The surface this nanobody covers on its target, a Pseudoroseomonas sequence annotated as glutathione peroxidase (possibly one domain of it), spans a short helix, several strands and adjoining loops, with both nonpolar and charged side chains.

Target sequence: MSTDTPPDRLSSNPKSPHYDAAAIERGVGVRFKGVEKNNVDEYCVSEGWVRLTLGNSVDRKGNPMTMKLQGTVEPYFRDAG

Starting nanobody: QVQLVETGGGLVQAGGSLRLSCATSGFTFNFNRQGWYRQAPGKERELVASISPGGSPEYADSVKGRFTISRDNAKNTISLEMNSLKPDDTAVYYCNIRYGRRPSGENWGQGTQVTVSS

This is the structural model for those sequences.
């Protein structure tokens, strides 16, 4: 049984209540539907989604444009490898 | 497959400036700390600067005040703006993921050569 997994929900935004600096310092990888995703800014395993950043686009407040996708989320710590 | 591609190196006179860029793929950029490293001939590779996903930088003492690391979380890139360059800054510069206190050992790119002439 693995006791060393990232949080159920994690945000890369330091202002989010789901930001976890200690987890991020270890490095967190995210597989979505079995494939490593490089543009994830937030995920939730129990609700089954990832939020992806959309490259060069920003909204009217200057925040990066994002898209939320439903599917199986598998986070893992990268420092174990 | 993690990929790290460094660009922006070149030949510059002492006192000059360069801006390095690192395009990344194959890992979750926004959940990982990144760093710039350099290796001069006959020397060990050394950390130059690192930056957290939240934007908090760290610098080696030898470059503080002259170099600025930045990241663009939307484009999955990091940059190193190098000012007041000295001949001692001559090296191949690499970007890499940093896990705690160490770089990823298996993901080094080809690097970009910076040569500073006197």
């Amino acid at each position: 049984m693995s006791t060393d997994t990232p949080p159920d929900r994690l945000s890369s935004n330091p202002k989010s209540p789901h930001y976890d600096a200690a987890a991020i310092e270890r490095g967190v990888g995210v597989r979505f539907k079995g494939v490593e995703k490089n543009n994830v800014d937030e995920y939730c395993v129990s609700e089954g989604w990832v939020r992806l950043t959309l490259g060069n686009s920003v909204d009217r407040k200057g925040n990066p444009m994002t898209m939320k996708l439903q599917g199986t989320v598998e986070p893992y710590f990268r420092d174990a490898g | 497959q993690v990929q790290l591609v460094e660009t922006g190196g070149g030949l510059v006179q002492a006192g000059g400036s360069l801006r390095l860029s690192c395009a990344t793929s194959g890992f979750t950029f926004n959940f990982n700390r990144q760093g710039w490293y350099r290796q001069a001939p006959g020397k060990e590779r050394e950390l130059v600067a690192s930056i957290s996903p939240g934007g908090s930088p760290e610098y080696a003492d030898s470059v503080k005040g002259r170099f600025t690391i930045s990241r663009d979380n939307a484009k999955n890139t990091i940059s190193l703006e190098m000012n007041s360059l000295k001949p001692d800054d001559t090296a191949v510069y690499y970007c890499n993921i940093r896990y705690g206190r160490r770089p990823s050992g298996e993901n080094w790119g080809q690097g970009t050569q910076v040569t500073v002439s006197s």

Nothing here is measured in a laboratory: structures and outcomes alike are computed predictions. Numbering runs sequentially along each chain, not by an antibody scheme, and residues belong to the binder unless marked as the target's. Each variant is built from, and compared with, the best design so far, called the incumbent.

In CDR1, T28 hydrogen-bonds to target V30, K37 and E36, while N30 grazes target D41. What do T28S and N30D do to affinity?

Result: They lower predicted affinity, and no reliable pose emerges. Losing threonine's methyl group or bringing an acid near target D41 could be responsible.

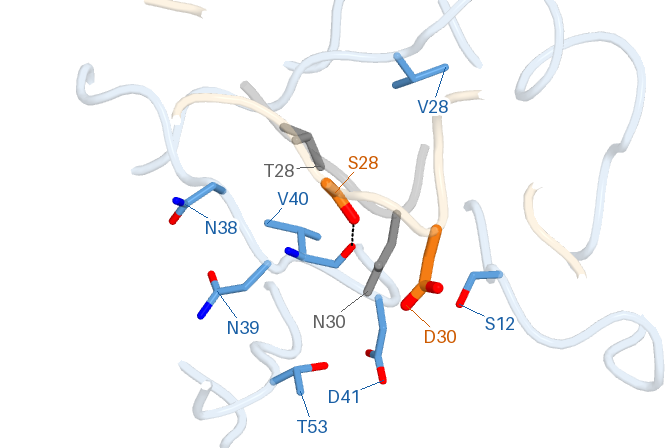
T28S and N30D near target N38, V40 and D41, with old side chains gray, new ones orange and target residues blue. Only one of the repeated predictions is pictured each time, with dashes for its possible hydrogen bonds; the text counts only contacts that most of the models share.

F27 brushes target N38, and Y99 in CDR3 lies against target G27, R78 and D79, hydrogen-bonding to the arginine. Would you expect F27H with Y99W to destabilise the complex?

Result: Yes, it is likely destabilised. W99 finds no lasting contact, and T28 and F29 lose hydrogen bonds. Tryptophan may fit poorly, or H27 may unsettle CDR1.

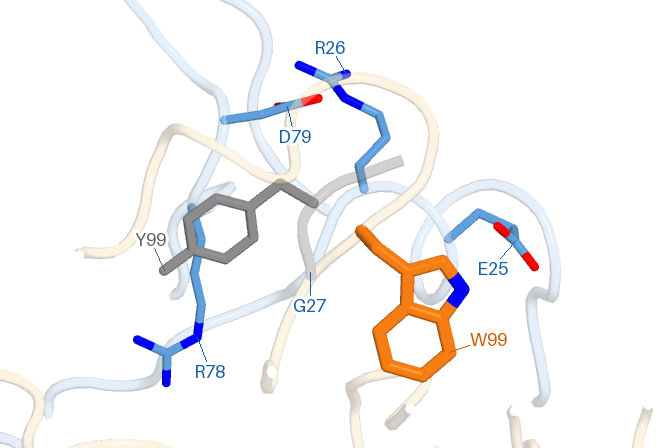
Y99W beside target G27, R78 and D79.

F31 nestles among target L10, I24, V28, V30, V40 and Y43, and T28 bonds to the target backbone. Do T28I and F31W leave the target bound more firmly?

Result: No, less firmly in the prediction, with placement uncertain. Isoleucine lacks threonine's hydroxyl, and tryptophan may overfill the hydrophobic pocket.

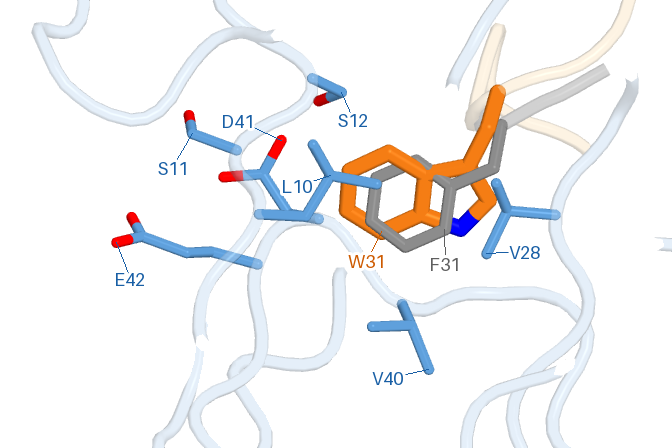
F31W among target L10, V28 and V40.

R33 forms a salt bridge with target E25, whose backbone bonds to that of G100. Is binding preserved with R33L and G100D?

Result: No, predicted binding is reduced, and the pose is unresolved. Removing a positive charge and adding a negative one plausibly both disfavor the glutamate's neighbourhood.

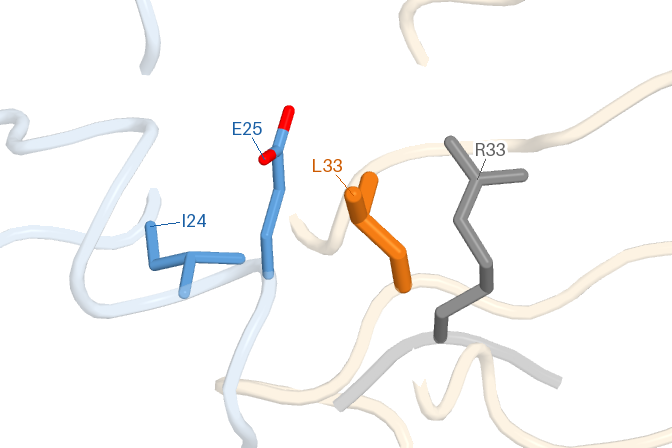
R33L near target I24 and E25.

N32 hydrogen-bonds to the backbone of target V28, and P53 in CDR2 rests on target I24. Briefly: N32V plus P53K, and binding?

Result: Predicted binding improves greatly, and this variant becomes the incumbent. K53 forms a salt bridge with target D41 and hydrogen bonds with target S12 and Y19, while S52 gains a bond to target E25. V32 makes only glancing contact, so lysine seems the likelier contributor, though neither replacement is tested alone.

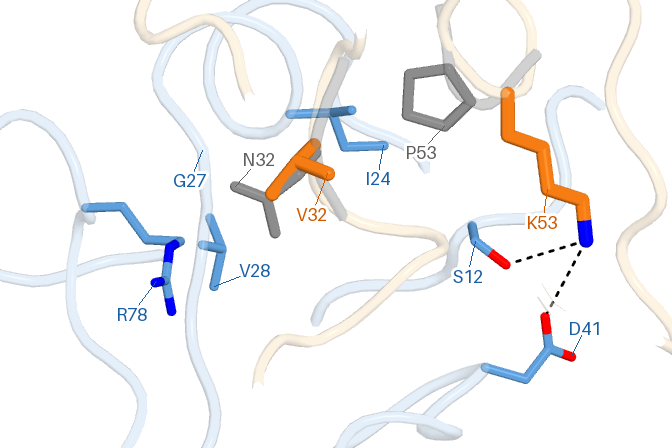
N32V and P53K with target S12, V28 and D41.

F31 occupies the hydrophobic pocket, and G55 in CDR2 skims target Y19. What do F31T and G55T do to affinity?

Result: They sharply lower predicted affinity, leaving no dependable pose. A small, polar threonine probably cannot fill the phenyl ring's space.

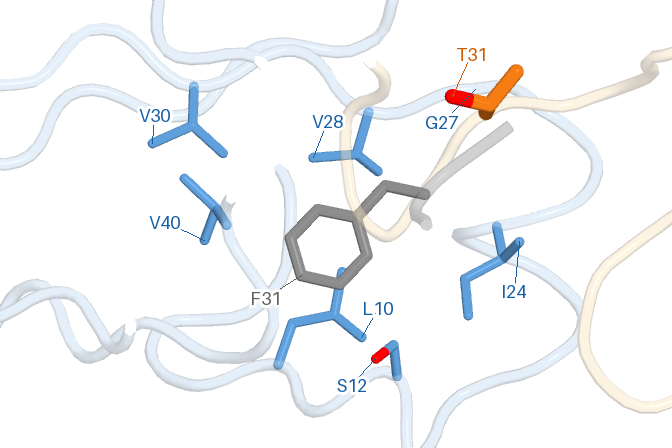
F31T overlaid on the incumbent's pose, near target L10, I24 and V28.

R33 pairs with target E25, and Y99 bonds to target R78. Would you expect R33I with Y99N to destabilise the complex?

Result: Yes, it is likely much less stable. The geometry is uncertain, but isoleucine cannot keep the salt bridge, which may account for part of the loss.

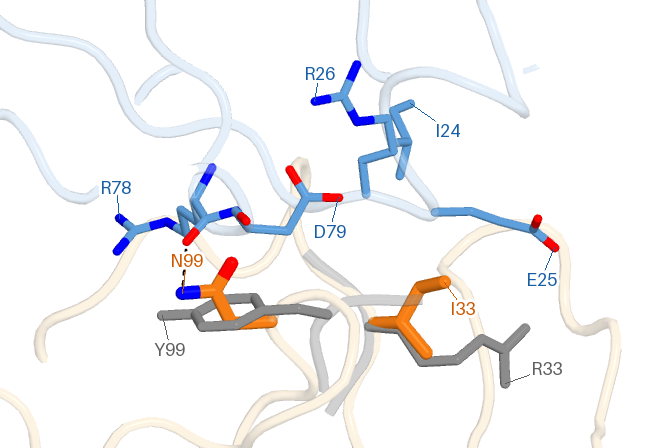
R33I and Y99N near target E25, R78 and D79.

F29 in CDR1 pairs backbone to backbone with target N38, and Y99 leans on target R78 and D79. Is the target held more firmly after F29D and Y99F?

Result: No, far less firmly, as modelled, and without a settled pose. F29's ring may support the loop's shape, or the missing tyrosine hydroxyl may matter here.

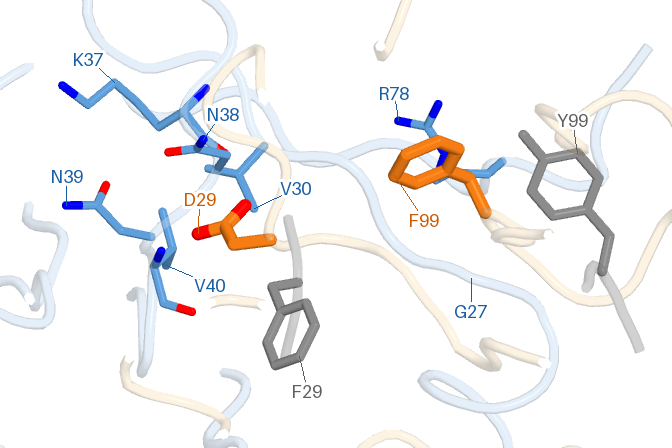
F29D and Y99F overlaid on the incumbent's pose, near target N38 and R78.

V32 lightly touches target V28, while K53 engages target S12, Y19 and D41. Is binding preserved with V32N and K53G?

Result: No, predicted binding is greatly reduced. N32 recovers its original hydrogen bond, but the lysine's bonds vanish, as does the link from S52 to target E25. This suggests that the CDR2 network outweighs what asparagine offers.

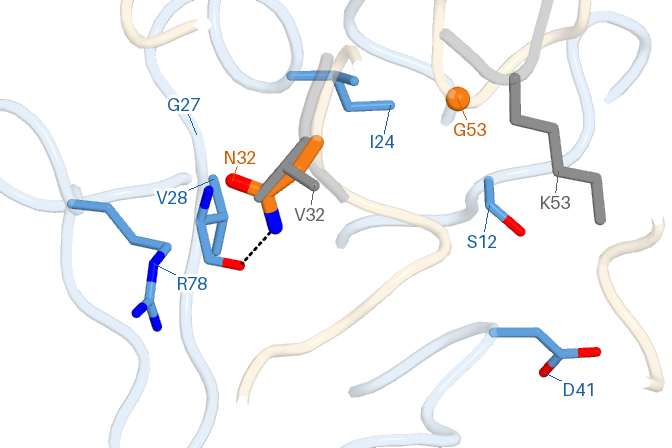
V32N and K53G with target S12, V28 and D41.

F31 sits in the pocket, with V32 just reaching target I24. Briefly: F31R plus V32M, and binding?

Result: Predicted binding is severely impaired, with no convincing arrangement. Burying arginine's charge among nonpolar side chains is probably costly.

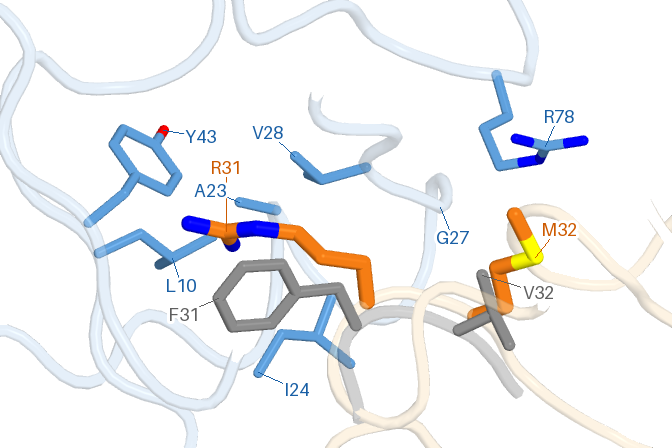
F31R and V32M overlaid on the incumbent's pose, near target I24, V28 and Y43.

G26 in CDR1 grazes target E36 and N38, and Y99 contacts target R78 and D79. What do G26L and Y99G do to affinity?

Result: Computed affinity falls steeply, and the binder cannot be placed reliably. Glycine at 99 offers no side chain for packing, while leucine may distort the start of CDR1.

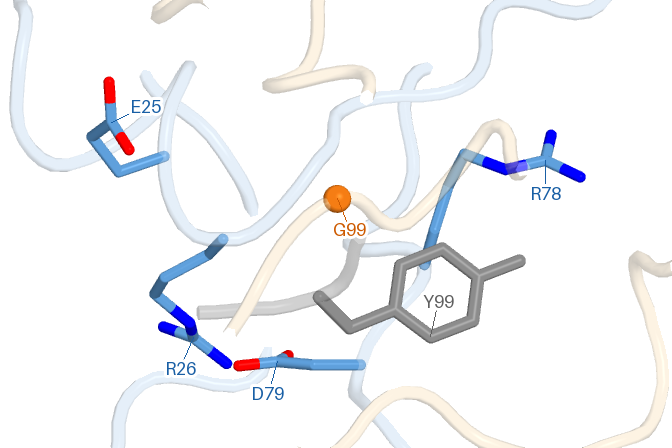
Y99G overlaid on the incumbent's pose, near target R78 and D79.

F27 lies loosely by target E36 and N38, and K53 bridges to target D41. Would you expect F27D with K53H to destabilise the complex?

Result: Yes, strong destabilisation is predicted. D27 meets target N38 and H53 still touches target S12, but the salt bridge goes, along with T28's bonds to the target backbone. Histidine, shorter and mostly neutral, seems a poor substitute for lysine.

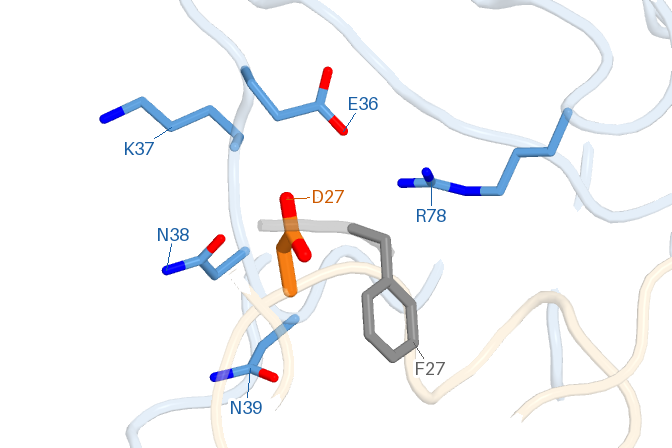
F27D beside target E36, K37 and N38.

G54 in CDR2 brushes target P14 and Y19, and Y99 hydrogen-bonds to target R78. Do G54Y and Y99N leave the target bound more firmly?

Result: No, the predicted hold is far weaker. Y54 packs against target S12, N13 and P14 and bonds to target D41, and N99 touches target R78. However, the binder shifts and T28 loses its bonds to the target backbone, so the new contacts may come at the expense of better ones.

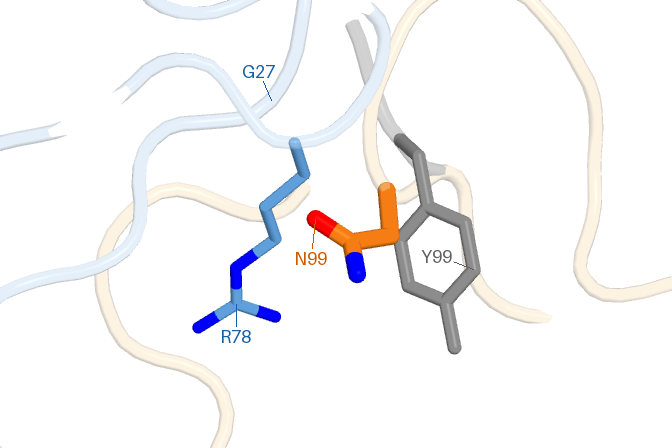
Y99N near target G27 and R78, with the incumbent overlaid on the variant's pose.

F31 contacts target I24 and V28 in the pocket, and Y99 rests against target R78. Is binding preserved with F31V and Y99M?

Result: No, it is predicted to drop heavily, and no clear pose is found. Valine is nonpolar but perhaps too small, though methionine's share is unknown.

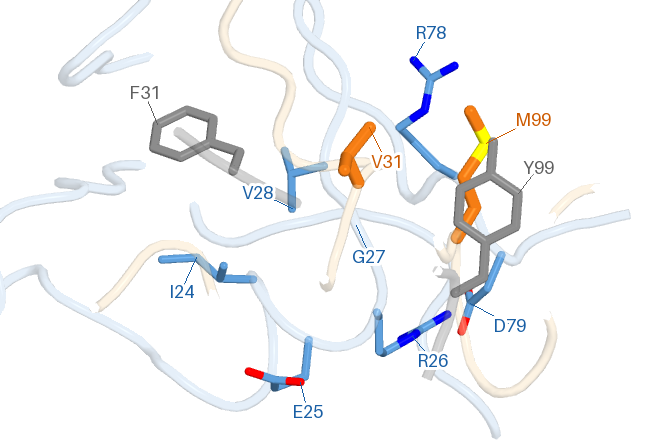
F31V and Y99M overlaid on the incumbent's pose, near target I24, V28 and R78.

S52 in CDR2 hydrogen-bonds to target E25, as Y99 does to target R78. Briefly: S52R plus Y99T, and binding?

Result: Predicted binding improves, and both replacements join the incumbent. R52 forms a salt bridge with target E25, bonds to target Y19 and lies along target I24. T99 packs against target R26, R78 and D79 without tyrosine's hydrogen bond. Arginine's reach and charge plausibly suit this helix, but the two contributions cannot be separated.

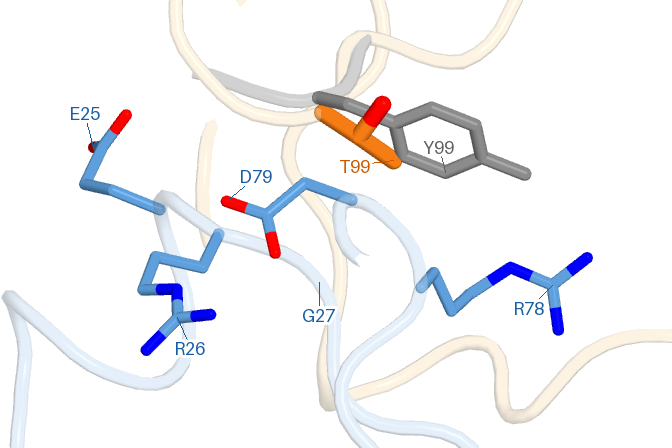
Y99T among target R26, R78 and D79.

F31 remains surrounded by target L10, I24 and Y43, and G54 skims target P14. What do F31W and G54T do to affinity?

Result: They lower predicted affinity greatly, with no trustworthy pose. Tryptophan again may be too bulky, and position 54 may have little room for a side chain.

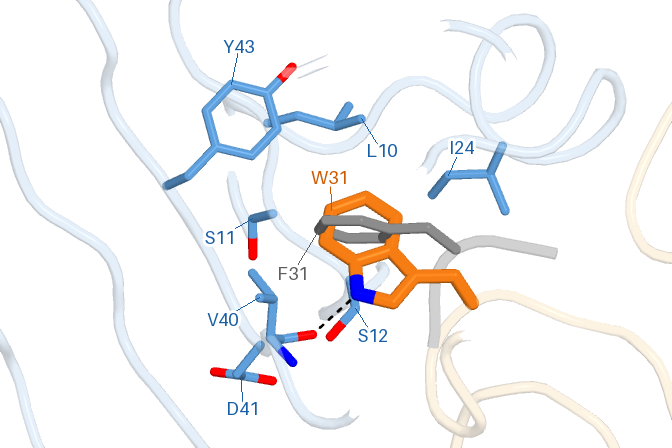
F31W among target L10, I24, V40 and Y43.

In CDR3, R98 hardly reaches target E25, and E106 has no persistent target contact. Would you expect R98D with E106N to destabilise the complex?

Result: No, it is likely stabilised, and this variant becomes the incumbent. Neither new residue gains a contact, so direct interactions do not explain the change. R101 acquires a salt bridge with target E25, perhaps because the altered charges reposition it.

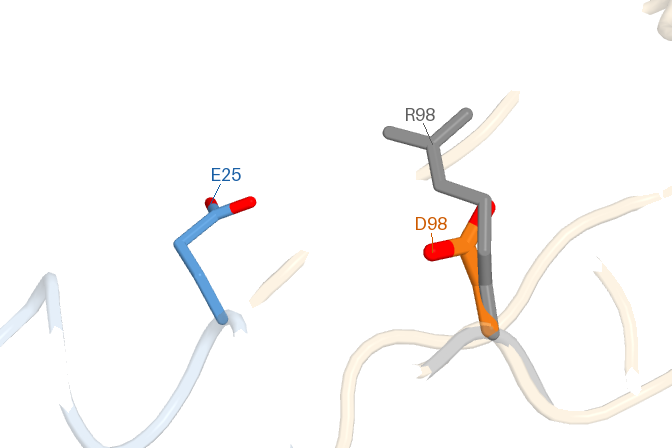
R98D near target E25.

G55 lies lightly against target Y19, and G100 shares a backbone hydrogen bond with target E25. Is the target held more firmly after G55Y and G100Y?

Result: No, far less firmly by prediction, and the binding geometry is undetermined. Either ring could crowd the interface or disturb a turn that relies on glycine's flexibility.

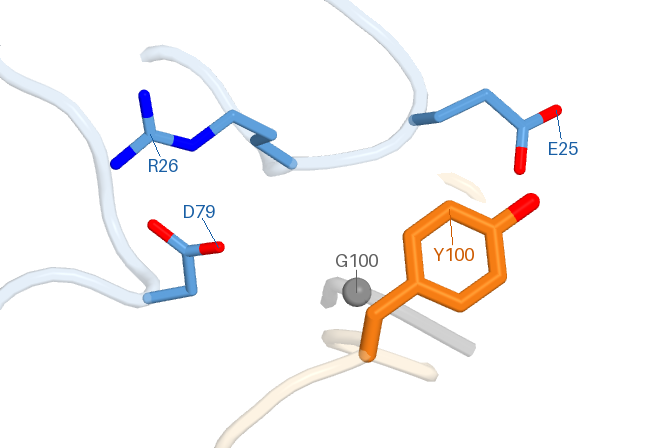
G100Y overlaid on the incumbent's pose, near target E25, R26 and D79.

The best design overall carries N32V, S52R, P53K, R98D, Y99T and E106N. It is predicted to bind far better than the start, with a confidently modelled interface.

Final sequence: QVQLVETGGGLVQAGGSLRLSCATSGFTFNFVRQGWYRQAPGKERELVASIRKGGSPEYADSVKGRFTISRDNAKNTISLEMNSLKPDDTAVYYCNIDTGRRPSGNNWGQGTQVTVSS

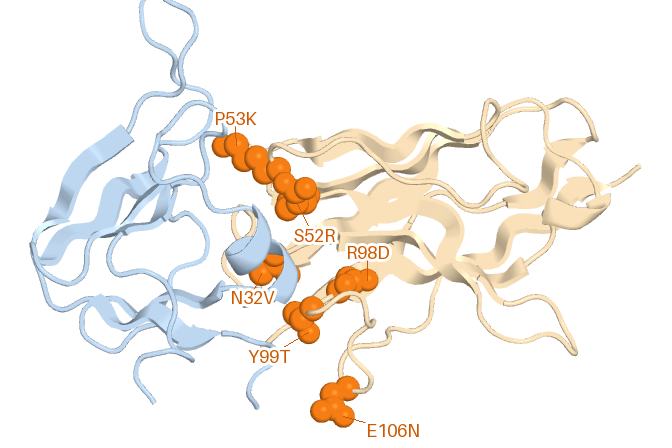
The final complex, with the target pale blue, the binder pale orange and side chains that differ from the start as orange spheres.

The predictions favor a hydrophobic anchor flanked by polar contacts. Phenylalanine at 31 fills the pocket lined by target L10, I24, V28, V30, V40 and Y43, while T28 and the backbone of F29 hydrogen-bond to the nearby target backbone. Long, positive side chains suit the acidic positions: K53 for target D41, and R33, R52 and R101 for target E25. Placement appears to matter more than added positive charge, since the best design has aspartate at 98. Position 99 need not be aromatic, as threonine serves against target R26, R78 and D79, at least alongside R52.

The predictions argue against smaller, larger or charged residues at 31, losing the positive charges at 33 and 53, and replacing T28 or the glycines at 54, 55 and 100. Because every replacement comes paired with another, each of these preferences remains an inference.